# Designing a minibinder against D-ribose pyranase

The target was D-ribose pyranase from Shewanella pealeana.

Target sequence: MNKHALLNADMNYLAATLGHTDEVTICDAGLPIPAQVKRIDLALTHGVPSFIATVKVWLATSQIEGIVLAQEFADVSPECHQALLAEIEAEQQATGRTFSVEYISHEAFKQRTGHSRAVIRTGECTPYANVIFKTGVVF

Starting binder sequence: MERVIEAIAAGRREEADEVFLDELEVPDEEVRETQREYGGSEDDILFLADWFLEFADDDLEILAVAALAAAEIGDEERFDRVAAELRRRLQ

Folding the sequences together gives this model.
Amino acid sequence: MNKHALLNADMNYLAATLGHTDEVTICDAGLPIPAQVKRIDLALTHGVPSFIATVKVWLATSQIEGIVLAQEFADVSPECHQALLAEIEAEQQATGRTFSVEYISHEAFKQRTGHSRAVIRTGECTPYANVIFKTGVVF
Amino acid sequence: MERVIEAIAAGRREEADEVFLDELEVPDEEVRETQREYGGSEDDILFLADWFLEFADDDLEILAVAALAAAEIGDEERFDRVAAELRRRLQ
Repeated sequence: MNKHALLNADMNYLAATLGHTDEVTICDAGLPIPAQVKRIDLALTHGVPSFIATVKVWLATSQIEGIVLAQEFADVSPECHQALLAEIEAEQQATGRTFSVEYISHEAFKQRTGHSRAVIRTGECTPYANVIFKTGVVF
Repeated sequence: MERVIEAIAAGRREEADEVFLDELEVPDEEVRETQREYGGSEDDILFLADWFLEFADDDLEILAVAALAAAEIGDEERFDRVAAELRRRLQ
């Protein structure tokens, strides 16, 4: 059996089985991940994959309806924060949808990741480069 | 990232890793701390390679990540396919 064909199914399966309002977190390399949450650990080395590259791939994979960010993100890591918002804006224009953007404290953010269907860990080392995606409906 | 993409296109996995690390401008302590936390399972890295390759579209950075992931797990077929695609796009 082709190794490639078998491995293509897992993340597409996650995206295909996500229900409306289910959440998925994409996080930097340092975010604590609760033990009970499915951990998908993609970190190869320092900075790889980047947070933004992983966000781009997730937006291509799944229909979202909103994001949740830590309040500290914009002040501490403004360039990465702006890059994320640019990707969200591009997705809104491409799909014709409006996505909610919610800011909560970093402590509340960490608690909320406990409700995610999965936390996808990147190699990103930029502080607060984390996002919770809220799953939208196809229709 | 341009040098990493060129090394991948040339088919040189080890050079691509060295060039990528050389291009990082992060303090040594921060690099060491982050490296202690790397090492996702082989299944997760196989997934990274497939996932990024499937959705890379025309994004050279995403293609480069897929190649680095393929190289990490020793999947020469995937690495060669991405390297050929990068070579084609660099023209």

None of these binders was made or assayed, so every structure and outcome is a computed prediction.

## Trial 1: I45L, L46R and E72R

The first substitutions were I45L, L46R and E72R, and predicted binding improved. Binder I45 had packed against target L42 and L44, whereas L45 touched only L44. R46 gave up the old leucine's contact with target L7. R72, on binder helix 5, kept the packing on target L44 and added a hydrogen bond to its backbone, as arginine's long donor side chain readily can. That bond may have helped, but no substitution was tried alone. All three entered the incumbent, the best design so far.

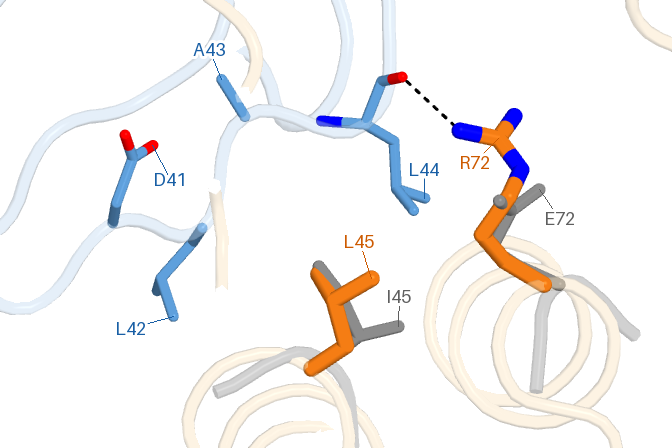
I45L and E72R beside target D41, L42, A43 and L44, with old side chains gray, new ones orange and target residues blue. In every panel, a dashed line is a polar contact in that particular model; the discussion ignores those that don't recur across predictions.

## Trial 2: L48T

The L48T variant was set against the incumbent, and its predicted binding was far inferior. From binder helix 4, L48 had reached target L42, L44 and P49, while threonine reached only L42. A short, polar side chain was probably a poor match for this hydrophobic patch. Leucine stayed.

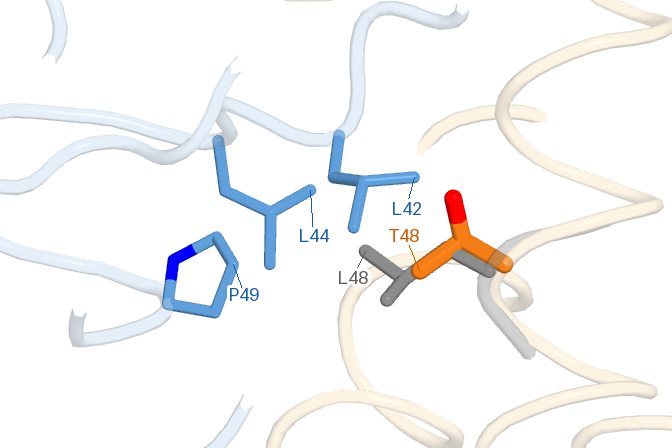
L48T with target L42, L44 and P49.

## Trial 3: D17Y

With D17Y, the computed affinity exceeded the incumbent's. The aspartate on binder helix 2 had made no lasting contact, but tyrosine rested against target L44. An aromatic ring could plausibly cover that leucine better than a small, charged group. Y17 was carried forward.

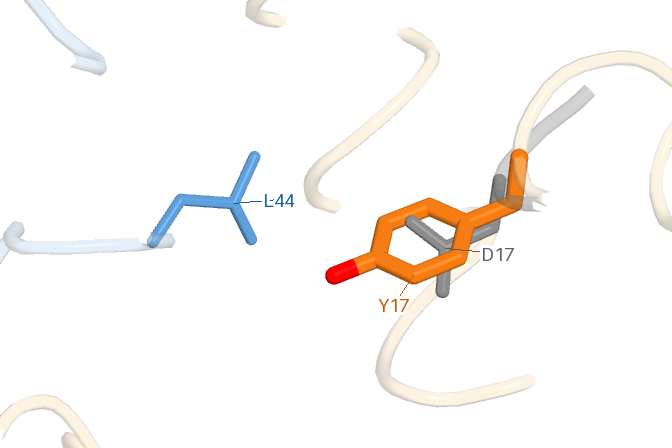
D17Y with target L44.

## Trial 4: Y38V, D44K and F52E

For the variant combining Y38V, D44K and F52E, modelled binding deteriorated sharply. Binder loop residue Y38 had lain against target A29, A43, T45, H46 and R121. On helix 4, D44 had hydrogen-bonded to the backbone of target D41, and F52 had nestled among target P49, A53, T54 and V57. The variant could not be placed reliably, so its contacts were unknown. Putting a charge into the largely nonpolar site of F52 was one plausible cause, though the effects could not be separated. None was kept.

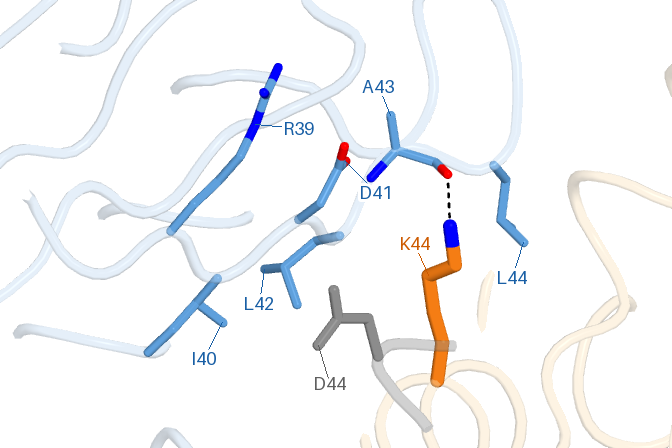
D44K with the target stretch from R39 to L44.

## Trial 5: Y38I

Introducing Y38I brought no appreciable shift in predicted binding. Isoleucine lost the tyrosine's broad packing, but a backbone hydrogen bond linked it to target R121. Binder G40 also gained a backbone hydrogen bond with target A43. These bonds may have offset the missing ring. The incumbent retained Y38.

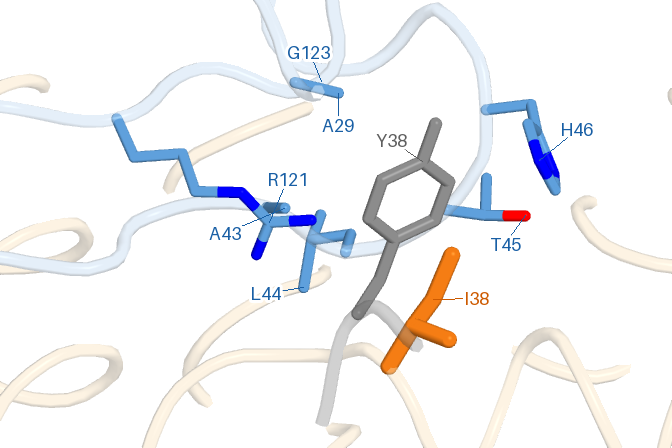
Y38I among target A29, A43, T45, H46 and R121.

## Trial 6: L24Q, Y38T and G40Y

Next came the loop substitutions L24Q, Y38T and G40Y, and predicted binding probably worsened. Like the leucine before it, Q24 only grazed the target near H46. T38 kept packing on target A43 alone and made a backbone hydrogen bond to target R121. Y40 found no steady partner, where glycine had brushed target D41 and A43. Binder Y17 and L45 also lost touch with target L44. Thinner packing here may have mattered, but no single substitution could be blamed. All were dropped.

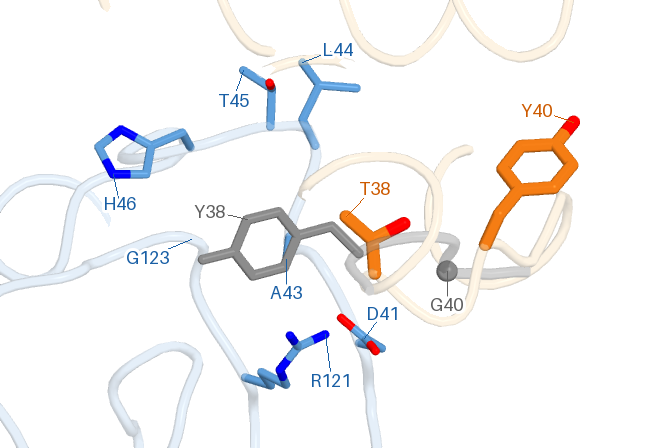
Y38T and G40Y near target D41, A43, H46 and R121.

## Trial 7: D50L

When D50L was compared with the incumbent, its computed binding was far poorer. D50, on binder helix 4, had only skimmed target N8, and the leucine variant yielded no trustworthy bound arrangement. So faint a contact did not explain so large a loss. Aspartate was retained.

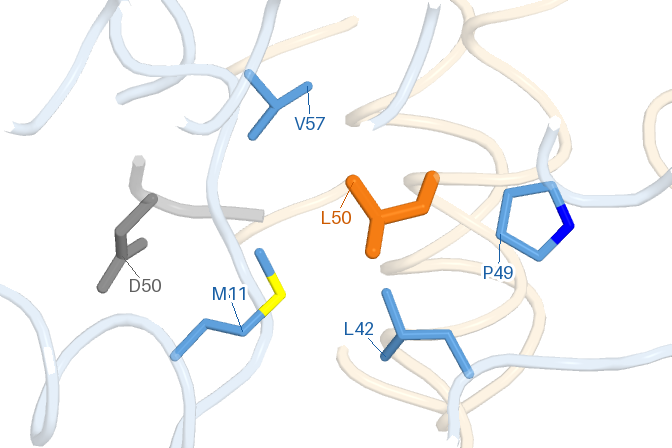
D50L with target M11, L42, P49 and V57, the old binder laid onto the new pose.

## Trial 8: G40K

The predicted affinity conferred by G40K surpassed the incumbent's. Glycine had lightly touched target D41 and A43, and lysine made no stable contact of its own. However, neighboring binder G39 gained a backbone-to-backbone hydrogen bond with target A43. Replacing flexible glycine may have favored a loop shape suited to that bond, although tyrosine had not done so alongside other substitutions in trial 6. K40 joined the incumbent.

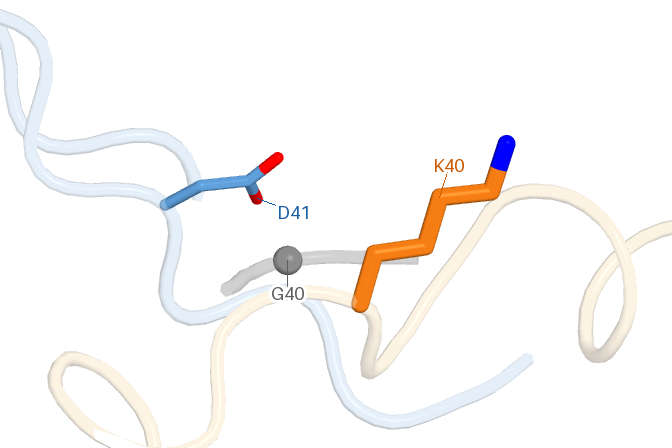
G40K near target D41.

## Trial 9: F52Y

For F52Y, binding was predicted to deteriorate greatly. Phenylalanine had packed against target P49, A53, T54 and V57. Tyrosine kept only the P49 packing and hydrogen-bonded to target T54, including its backbone. The binder shifted, and its F20 left target T45 and V48. The site apparently could not accept a hydroxyl without rearranging, and the new bonds did not seem to repay the lost packing. F52 stayed.

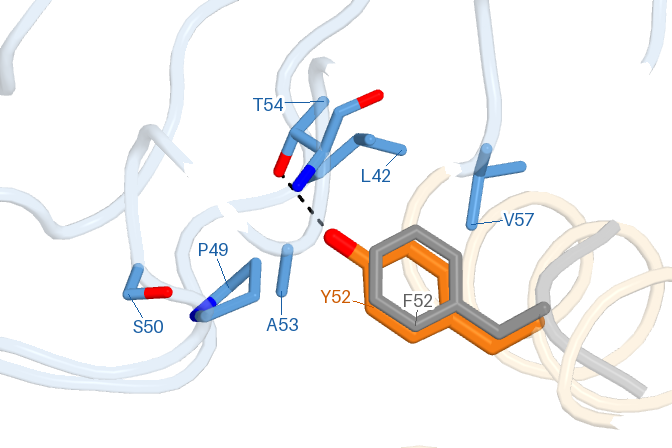
F52Y among target P49, A53, T54 and V57.

## Trial 10: Y38I

Introducing Y38I into the incumbent that now carried K40 gave a decline in predicted binding. Tyrosine had covered target A29, A43, L44, T45 and R121, whereas isoleucine made only glancing contacts. The bond between binder G39 and target A43 also disappeared. The same substitution had been neutral in trial 5, which suggested that the K40 loop depended more on the ring. Y38 was kept.

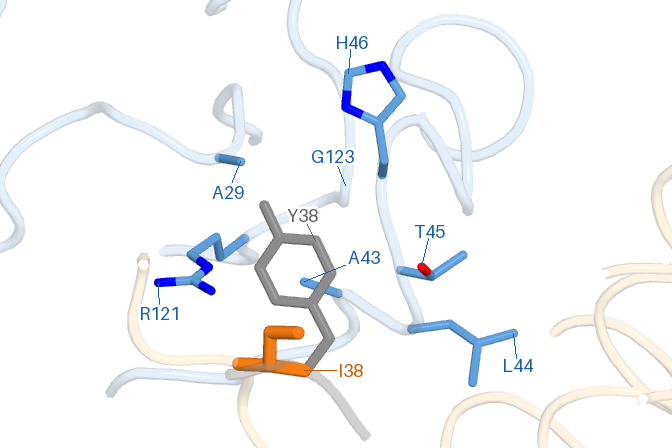
Y38I with target A29, A43, L44, T45 and R121.

## Trial 11: E30N

The substitution examined here was E30N, and modelled binding worsened. E30, on binder helix 3, had just reached target H46, while asparagine held no steady contact. Elsewhere, binder V26 lost target H46 and binder F47 lost target M11, although other contacts formed. These scattered changes offered no clear explanation. E30 remained.

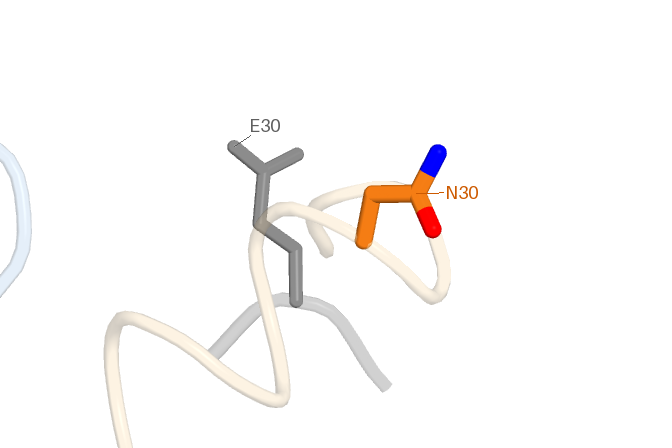
E30N with the old binder laid onto the new pose and no target residue close enough to draw.

## Trial 12: Y38I, W51F and F52Y

The variant with Y38I, W51F and F52Y was weighed against the incumbent, and its expected binding was much weaker. Binder W51, on helix 4, had packed against target L42, T54, V57 and W58 and hydrogen-bonded to target T61. Phenylalanine offered a smaller ring and no donor, but without a dependable pose the new contacts could not be read. Because the other two substitutions had each hurt this incumbent alone, the cost of W51F remained unknown. All three were discarded.

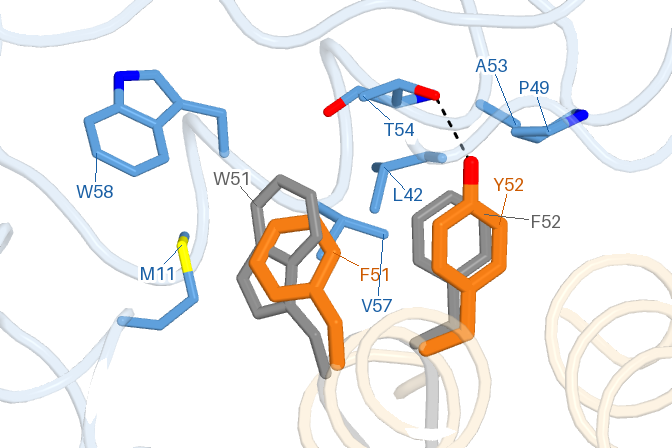
W51F and F52Y with target L42, P49, T54, V57 and W58.

## Trial 13: F47Y

The computed affinity with F47Y trailed far behind the incumbent's. From binder helix 4, phenylalanine had sat against hydrophobic target residues M11, I40 and L42. Tyrosine instead touched and hydrogen-bonded to target N8. The pose moved, and binder G39 lost its bond to target A43. In this variant, the hydroxyl may have drawn the ring away from its nonpolar partners. F47 stayed.

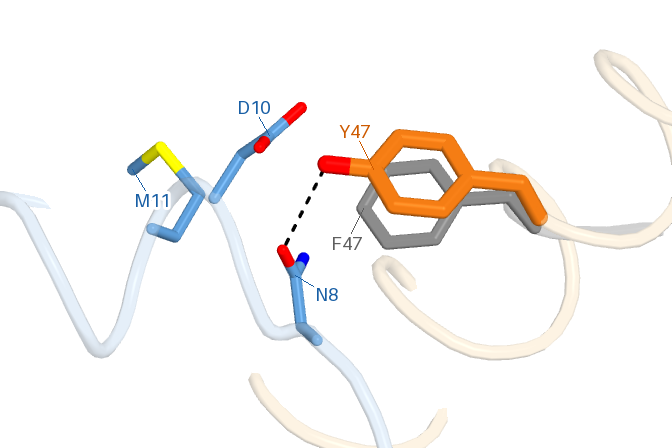
F47Y with target N8, D10 and M11, the old binder laid onto the new pose.

## Trial 14: E30Y, T34N and F47Y

With E30Y, T34N and F47Y together, predicted binding persisted essentially unchanged. On binder helix 3, Y30 packed against target H46, which glutamate had scarcely reached, while N34 lost the threonine's contact with that histidine. This time binder Y47 stayed on target M11 and I40, touched target D10, and hydrogen-bonded to the backbones of D10 and M11. Tyrosine thus seemed tolerable when its ring stayed on the hydrophobic patch, though which companion substitution allowed this was unclear. The incumbent stood.

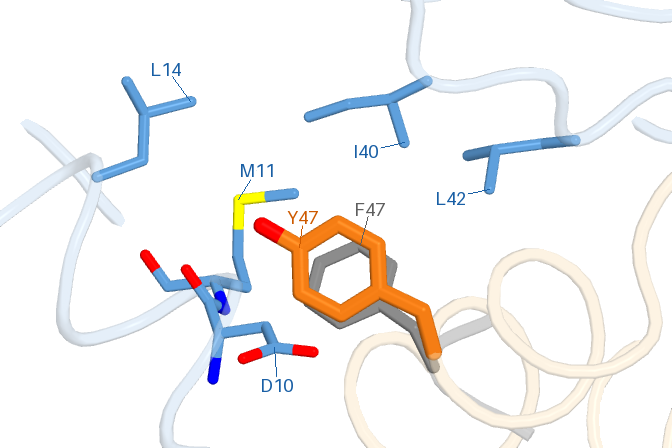
F47Y among target D10, M11, L14, I40 and L42.

## Trial 15: F52V

Introducing F52V produced a steep decline in predicted binding. Valine held none of the ring's contacts with target P49, A53, T54 and V57, and the binder settled into a different pose. Taken with F52Y, this suggested that the site needed both reach and a nonpolar tip. Phenylalanine was retained.

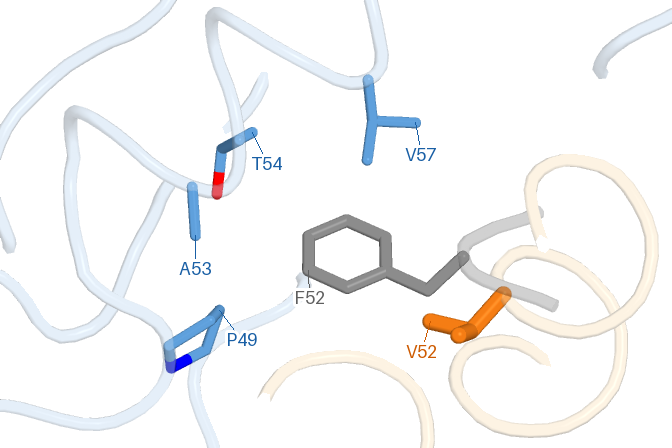
F52V with target P49, A53, T54 and V57.

## What the target wants from a binder

The best design overall came from trial 8. It carried D17Y, G40K, I45L, L46R and E72R, and was predicted to bind far better than the start.

Final binder sequence: MERVIEAIAAGRREEAYEVFLDELEVPDEEVRETQREYGKSEDDLRFLADWFLEFADDDLEILAVAALAAARIGDEERFDRVAAELRRRLQ

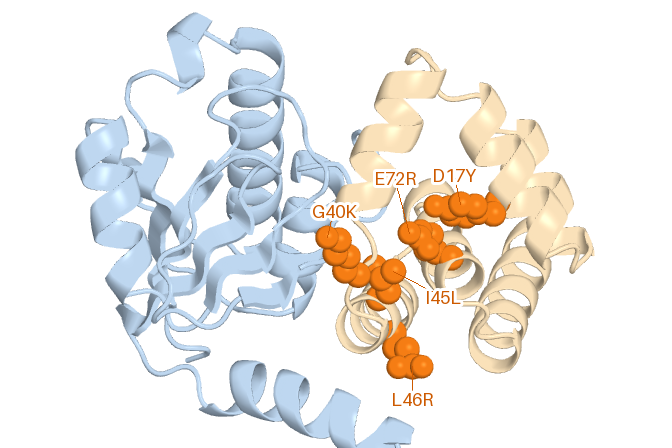
The final complex, with the target pale blue, the binder pale orange and side chains that differ from the start as orange spheres.

The predictions favored a hydrophobic face on binder helix 4, with F47, L48, W51, F52 and F55 covering target M11, I40, L42, P49 and the helix around V57. The evidence was clearest for phenylalanine at 52 and leucine at 48. Phenylalanine was the safer ring at 47, while the case for W51 and F55 rested on their contacts.

Around that core, the favored binder had an aromatic Y38 and a lysine at 40, in a loop whose backbone bonded to target A43. Binder D44 bonded to the backbone of target D41, binder D59 formed a salt bridge with target K56, and binder L45 and R72 covered target L44. Tyrosine was preferred at 17, although its contact did not persist in the final model.

The predictions argued against shrinking binder position 52 or making it polar, placing threonine at 48, or using tyrosine alone at 47. They also disfavored D50L and E30N, even though both positions lay at the fringe of the interface. Above all, they discouraged trading the core's hydrophobic packing for new hydrogen bonds.